# A minibinder for a Sulfitobacter transcriptional regulator

The target is a winged helix-turn-helix transcriptional regulator from Sulfitobacter.

Target sequence: MNKPIEKPAVSEHLTSFLTFRIARTQNKLNAQITHYLKTQSDISLVDWRVLRLLDAMGDTTMSQLARLLQMDKGQLSRKIRGLVERGLITSRVDKIDSRQQILRIDAAGKAMVAATLPVVQHRQRRLVEGISEADLELFLDVLGRIDTASEDREPL

Starting binder: SEELIELLEEFEDASNTAYKNLIQEYDDSDDDDDDDAFEEFERRVEELNAAVDEFEEIFMELLRAEQ

Co-folded model of the target and the binder:
Amino acid sequence: MNKPIEKPAVSEHLTSFLTFRIARTQNKLNAQITHYLKTQSDISLVDWRVLRLLDAMGDTTMSQLARLLQMDKGQLSRKIRGLVERGLITSRVDKIDSRQQILRIDAAGKAMVAATLPVVQHRQRRLVEGISEADLELFLDVLGRIDTASEDREPL
Amino acid sequence: SEELIELLEEFEDASNTAYKNLIQEYDDSDDDDDDDAFEEFERRVEELNAAVDEFEEIFMELLRAEQ
């Protein structure tokens, strides 16, 4: 009489692939959106992310934006200067902390977001083409559970 | 095996760095309208995508051989 034996290596291998698969997919996604933003809207990925965040959140400090984008403040400052020169955002000194800048999206920046958003939306639809809504919902649920588990700091 | 997991983690870190640097270099180029800079970006992305895909195929073969 044979007992069914589950291969522990299969389960262990799926766990070993988890971070690799997430990272490689994110890398490919970032390269792909950079291509579409350049070819269809003539803006960089960083420009898009800055404008999109300011449009969604309203006035934001340089420090907060750098944290959300996970960017060095010096590097972000150079990108912000370019956006200001193009008339897409404005920058002013924070009244509470004069070392901080407060950034605001201008009407031209909002117009750029509005013109670019369909490009991003089309790309999102193509990414999930052929994936059922049920499969996508299951994937997002599982991903959310892994995301939450990754915050645990208890000793192993 | 522990050696296979270490190989995976080392490649993951290297590929993450390569993609990040590539996108950052392109975003930071002084002449974003230069077709040559964009064509170089596209070429290097294709190379990275192919290398990552090839690594995964090799890794899966090694994994299966370890039963």

All structures and binding effects here come from computation, not measurement.

## The binder's two helices

Does predicted binding hold up when the starting binder takes the swaps Phe38→Asp, Phe41→Met and Glu56→Phe?

Prediction: No, it's reduced. Helix 2 loses two aromatic rings and gains one farther along. Neither design settles into a reliable pose on the target, so contacts cannot explain the drop. The starting binder remains the current lead.

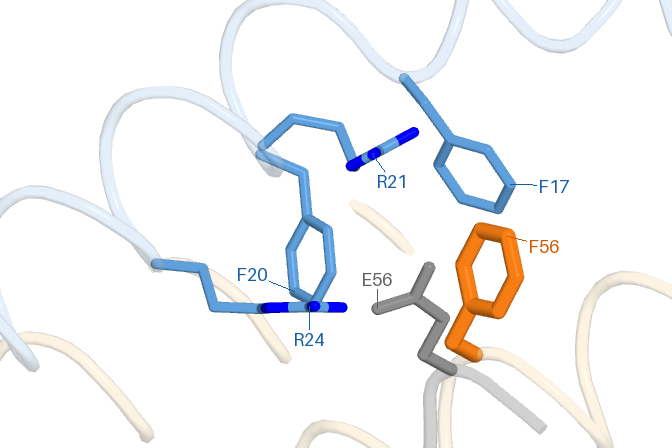
Binder Glu56→Phe, with the old side chain gray, the new one orange, and target Phe17, Phe20, Arg21 and Arg24 blue. Throughout, dashed lines are the polar contacts of just the one model drawn; only those that persist from model to model count as bonds in the text.

In which direction do Glu12→Asp, Glu56→Arg and Phe59→Ser shift affinity?

Prediction: Downward; affinity likely drops. This trial shortens an acid in helix 1, while reversing a charge and removing a ring in helix 2. With no trustworthy pose, the cause stays open, and none of the swaps is kept.

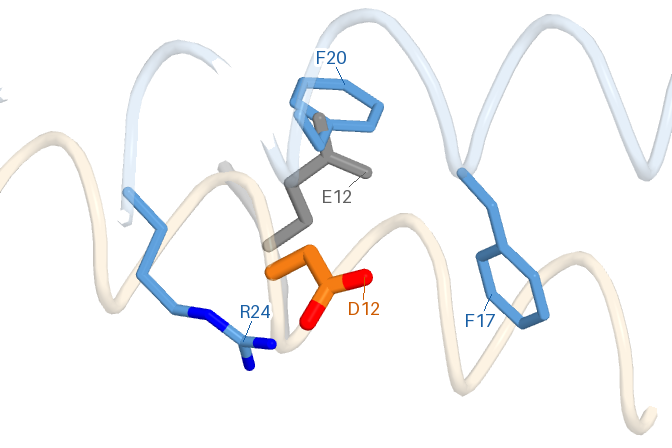
Glu12→Asp with target Phe17, Phe20 and Arg24, the old binder laid onto the new pose.

Better, worse or tie: which describes Asp27→Glu with Asp32→Asn?

Prediction: Tie. An acid in helix 1 grows by one carbon, and another in helix 2 becomes a neutral amide. The binder's placement is still uncertain, and the current lead stands.

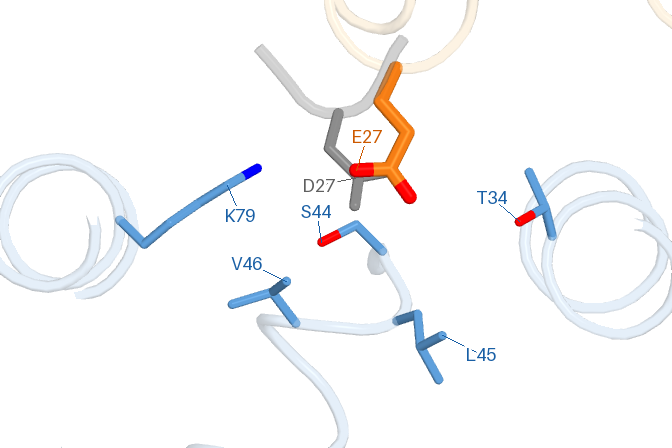
Asp27→Glu with target Thr34, Ser44, Leu45, Val46 and Lys79.

Does Glu56→Phe by itself affect binding?

Prediction: It seems to; modelled binding weakens. There is again no dependable pose to read, but this trial shows that trading this one acid for a ring is enough to set the design back. Glu56 stays.

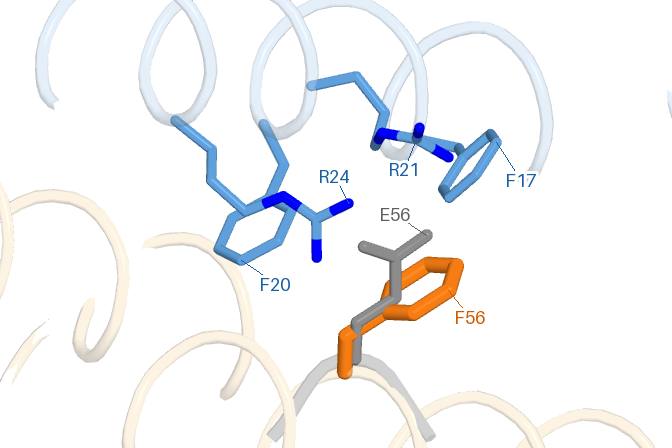
Glu56→Phe alone, with target Phe17, Phe20, Arg21 and Arg24.

## Around the target's Asp42–Ser44 loop

Does predicted binding hold up under Asp31→Tyr, Asp34→Arg and Met60→Phe?

Prediction: Yes, and it improves greatly. The binder now has a credible pose, with all three new helix 2 residues on the target. Tyr31 hydrogen-bonds to target Asp42 and rests against both that residue and Arg86. Binder Arg34 forms a salt bridge with target Asp47, despite lying near the positive Lys79 and Arg86. At the helix's far end, Phe60 meets target Phe17.

Removing two acids that would face target acids plausibly helps, though no swap can be credited alone. This variant becomes the current lead.

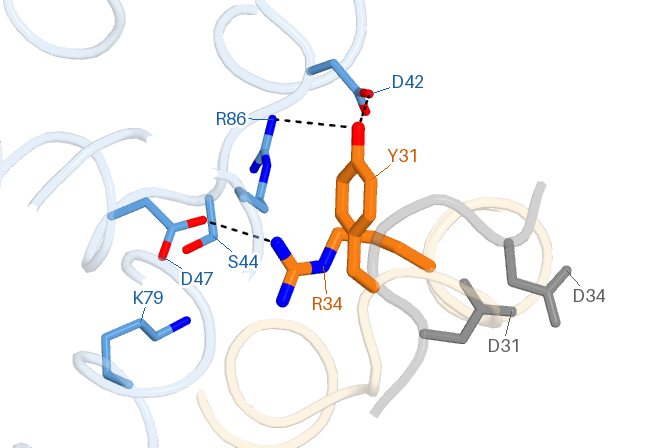
Asp34→Arg and Asp31→Tyr with target Asp42, Ser44, Asp47, Lys79 and Arg86, the old binder laid onto the new pose.

Which way does affinity move with Asp35→Asn and Arg64→Leu?

Prediction: Neither way; affinity is likely unchanged. In helix 2, Asp35 pairs with target Lys38 but also sits near target Asp42. Asparagine replaces the salt bridge with a hydrogen bond and removes the like charge, so loss and relief may cancel. Binder position 64 makes no lasting contact in either form. Neither swap is retained.

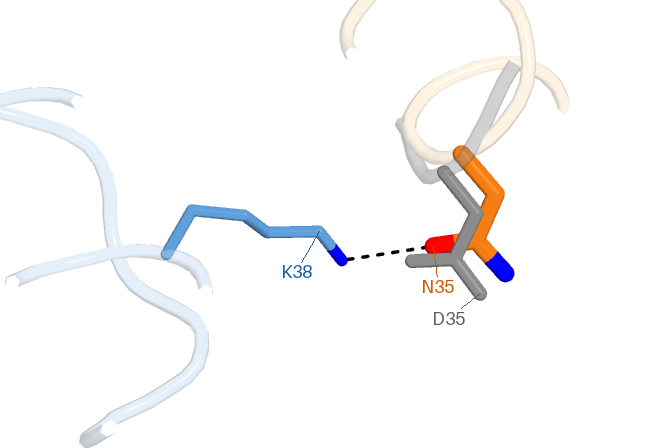
Asp35→Asn with target Lys38.

Is Asp27→Glu, now alone on the current lead, better, worse or a tie?

Prediction: Better. At this helix 1 position, either acid hydrogen-bonds to target Ser44 and the backbone of Leu45 and Val46, leans on Val46, and holds Lys79 through a salt bridge and a backbone hydrogen bond. Glutamate also packs against Lys79, while binder Ile23 eases away from target Asn30.

The extra carbon may let the acid reach its partners more comfortably. Its earlier tie came with another swap, in a binder with no settled pose. Glu27 joins the current lead.

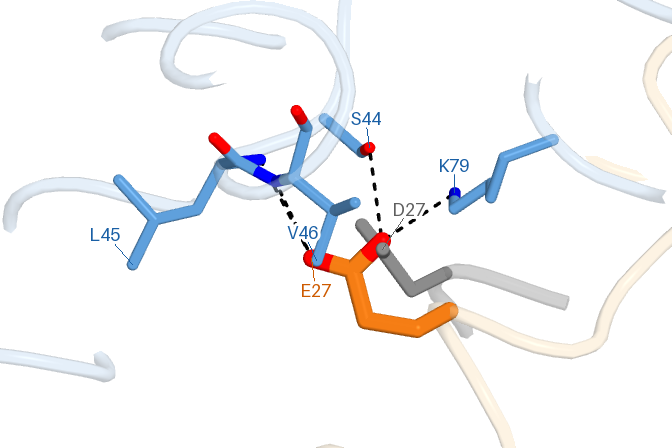
Asp27→Glu with target Ser44, Leu45, Val46 and Lys79.

## The middle of the interface and its edges

Is binding preserved with Ile23→Gln and Val52→Gly?

Prediction: Preserved and improved. In helix 1, Ile23 only grazes target Asn30, whereas the amide of Gln23 hydrogen-bonds to target Thr34. In helix 2, Val52 brushes target Phe20 and Arg24, and glycine keeps just a faint touch on Arg24.

Elsewhere, binder Tyr26 settles against target Ser44, binder Glu56 against target Phe20, and the backbone of binder Asn49 bonds to target Arg24. Binder Asp53 loses its salt bridge to target Lys28. The gain could reflect the new amide, room left by valine, or both. Both swaps enter the current lead.

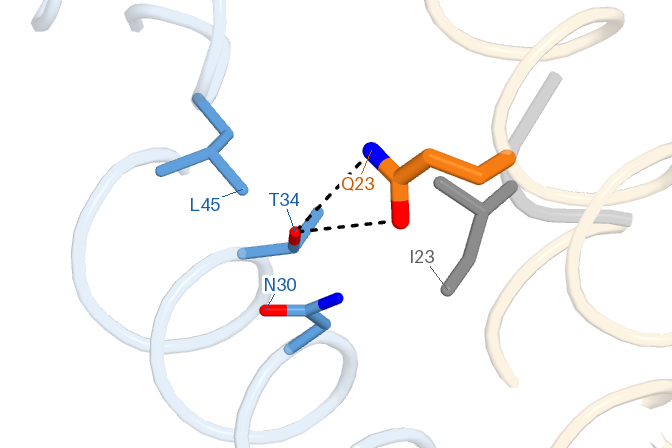
Ile23→Gln with target Asn30, Thr34 and Leu45.

Where do Glu42→Tyr, Asp53→Tyr and Glu57→Trp send affinity?

Prediction: Downward; affinity likely drops sharply. Three helix 2 acids become aromatic. Tyr42 still lies against target His35 but lacks glutamate's hydrogen bond to it. Tyr53 trades a salt bridge with target Arg24 for a hydrogen bond to Lys28, and binder position 57 has no stable partner either way.

Binder Phe38 gains packing against target Thr34, but binder Glu12 and Tyr31 lose theirs against target Ala23 and Asp42, respectively. The lost polar pairings are plausible culprits, and the variant is dropped.

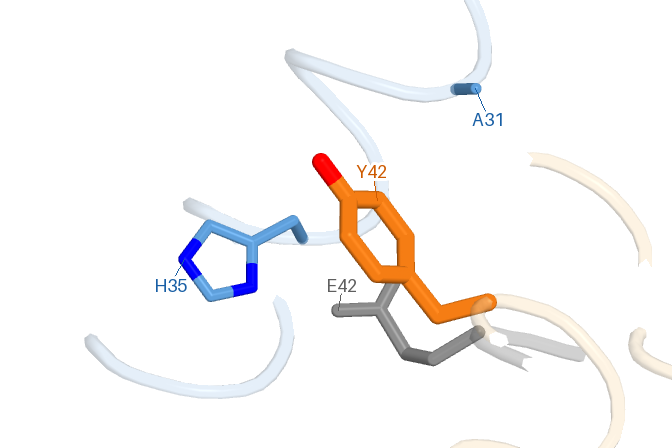
Glu42→Tyr with target Ala31 and His35.

How would you tag Gln24→Asn: better, worse or tie?

Prediction: Tie. Either amide at this helix 1 position only skims target Gln75, so shortening it seems to put little at stake. The current lead keeps Gln24.

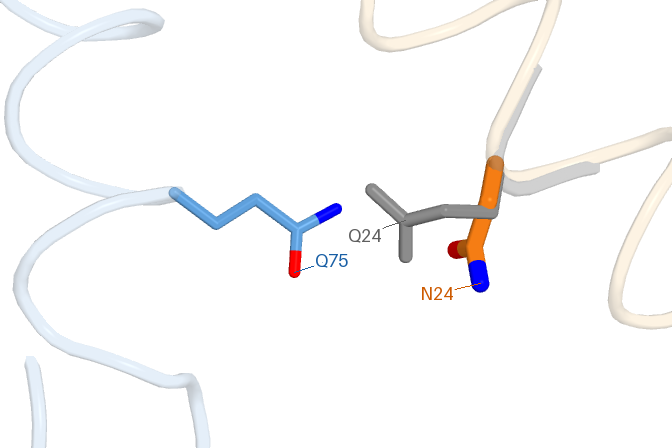
Gln24→Asn with target Gln75.

Does Glu57→Gln change how the binder binds?

Prediction: It doesn't appear to. Neither side chain engages the target consistently, which may be why this helix 2 charge is dispensable. The current lead is unchanged.

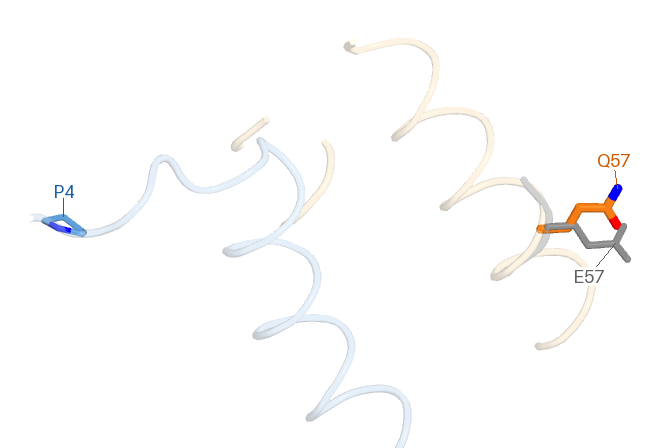
Glu57→Gln with target Pro4.

Is binding maintained with Glu27→Asp, Glu56→Phe and Glu57→Arg?

Prediction: No, it's reduced. This time Asp27 lacks the hydrogen bonds to target Ser44, Leu45 and Val46 and the salt bridge to Lys79, keeping only its Val46 packing and backbone bond to Lys79. Binder Glu56 both lies against target Phe17 and Phe20 and forms salt bridges with Arg21 and Arg24. Phenylalanine can pack there but cannot pair with the charges.

Binder Arg57 finds no regular partner, while binder Glu12 and Phe55 lose packing against target Ala23 and Phe20, respectively. The swaps at 27 and 56 probably both contribute, in line with their solo trials. Nothing carries forward.

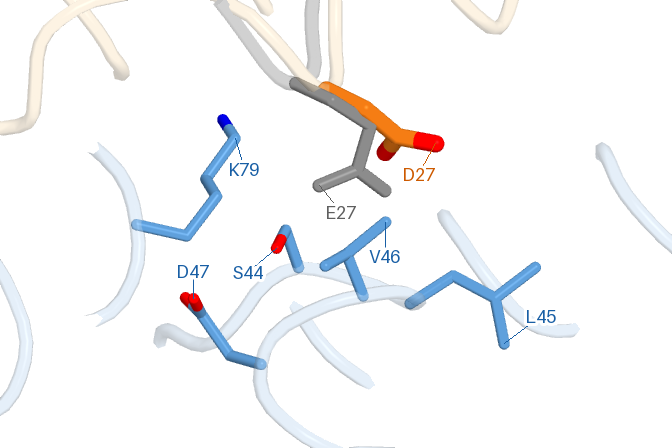
Glu27→Asp with target Ser44, Leu45, Val46, Asp47 and Lys79.

## Along the target from His13 to Lys28

In which direction do Ile5→Phe, Glu57→Pro and Glu61→Lys move affinity?

Prediction: Downward; affinity likely falls. In helix 1, Phe5 presses on target Ser16, which isoleucine hardly reaches. Binder positions 57 and 61 have no persistent target contact before or after, yet binder Glu56 loses its packing against target Phe17. Proline lacks the backbone NH that helices rely on, so it may distort helix 2 beside Glu56, although this trial does not isolate it. The current lead stands.

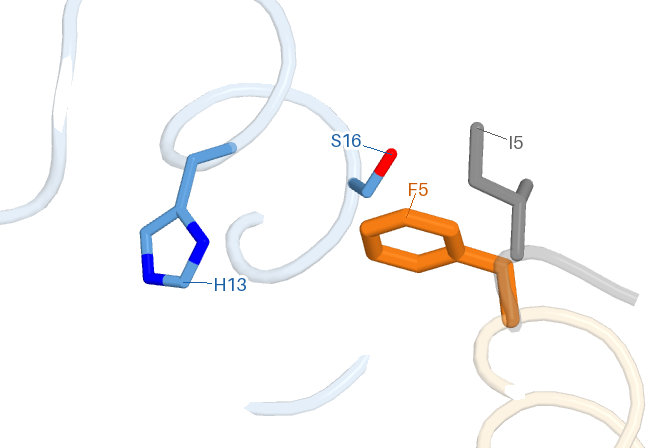
Ile5→Phe with target His13 and Ser16.

Do Gln24→Thr, Asp28→Glu and Asn49→Gln come out better, worse or tied?

Prediction: Tied. Thr24 remains at the fringe of target Gln75. Also in helix 1, Glu28 forms a salt bridge with target Arg78, which aspartate scarcely touches. In helix 2, Gln49 keeps the backbone hydrogen bond to target Arg24 but gives up packing against Lys28. Gain and loss may offset each other, or both may be minor. These swaps are left behind.

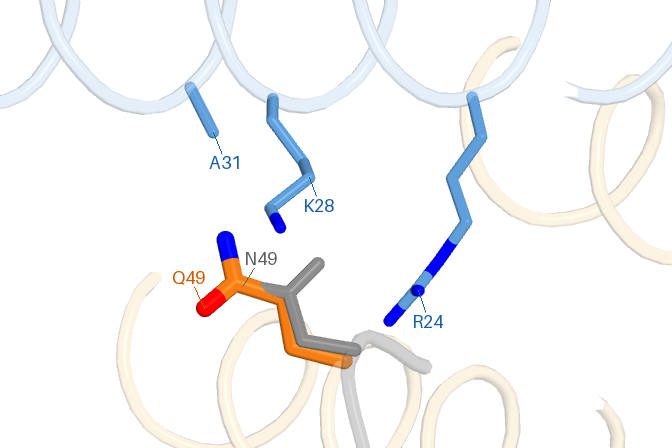
Asn49→Gln with target Arg24, Lys28 and Ala31.

Do Ile5→Leu, Phe11→Val and Arg34→Asn affect binding?

Prediction: They seem to; computed binding weakens. Leu5 packs against target Glu12 and His13, and Val11, also in helix 1, still meets target Phe20, though with a smaller side chain. Binder Asn34 escapes the nearby positive charges and hydrogen-bonds to target Lys38, but forfeits the salt bridge to Asp47. The missing bridge or the missing ring could explain the decline, and the current lead keeps both.

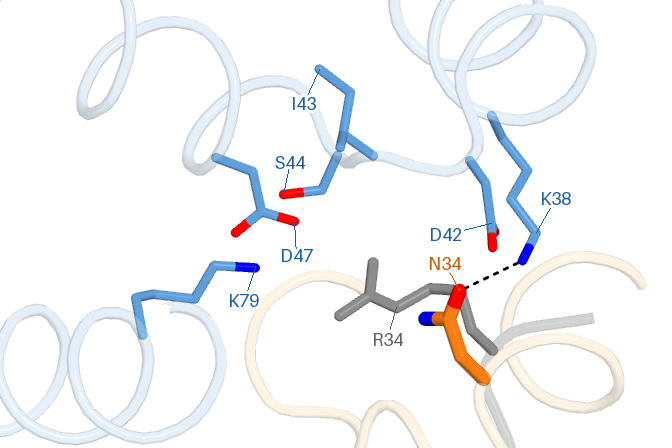
Arg34→Asn with target Lys38, Asp42, Ile43, Ser44, Asp47 and Lys79.

Is binding preserved when the binder takes Glu12→Leu and Phe55→Trp?

Prediction: No, it's greatly reduced. Leu12 retains glutamate's packing against target Phe20 and Ala23 and adds Thr19. In helix 2, however, Trp55 only glances off target Phe20, where phenylalanine sits against it. Farther away, binder Gln23 loses its hydrogen bond to target Thr34. The bulkier ring may shift the binder, but its effect cannot be separated from leucine's. Both swaps are discarded.

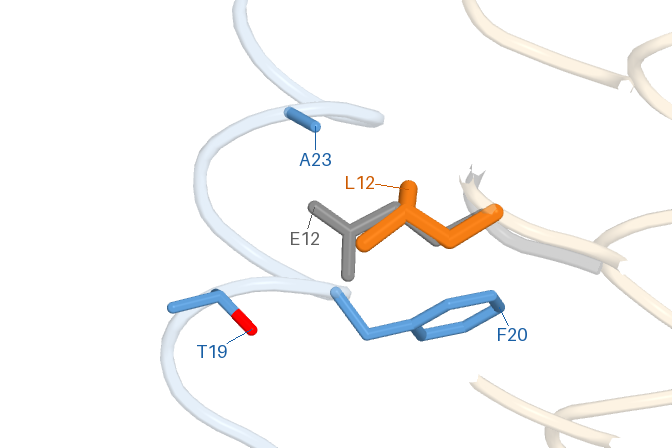
Glu12→Leu with target Thr19, Phe20 and Ala23.

## The whole interface

The best design carries Ile23→Gln, Asp27→Glu, Asp31→Tyr, Asp34→Arg, Val52→Gly and Met60→Phe. It is predicted to bind far better than the start, and its interface is modelled with confidence.

Final binder: SEELIELLEEFEDASNTAYKNLQQEYEDSDYDDRDDAFEEFERRVEELNAAGDEFEEIFFELLRAEQ

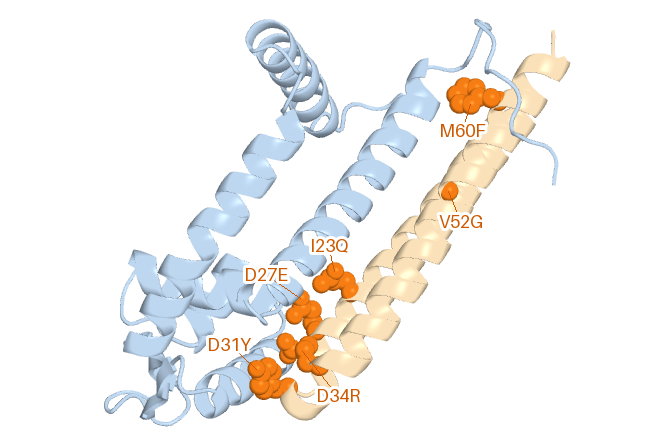
The final complex, with the target pale blue, the binder pale orange, and side chains that differ from the start as orange spheres.

What does this target want? Around its Asp42–Ser44 loop, the predictions favor glutamate at binder position 27, long enough to bond to Ser44 and the adjoining backbone while lying against Lys79. Tyrosine at 31 and arginine at 34, facing target Asp42 and Asp47, are favored as a group with the distant Phe60.

In the middle, the favored design offers target Thr34 a glutamine at 23, introduced together with glycine at 52. Binder Phe38 and Phe41 supply packing, while acids at 42 and 53 pair with target His35 and Arg24. Over target Phe17 and Phe20, it places phenylalanines at 11, 55 and 60, plus a glutamate at 56 that serves both those rings and the neighboring target arginines. Only the preferences at 27 and 56 rest on single swaps.

Binder positions 24 and 57 tolerate mild polar changes. The predictions argue against replacing paired acids with aromatic rings and, less certainly, against proline within helix 2, extra bulk at 55, or giving up the ring at 11 along with the arginine at 34.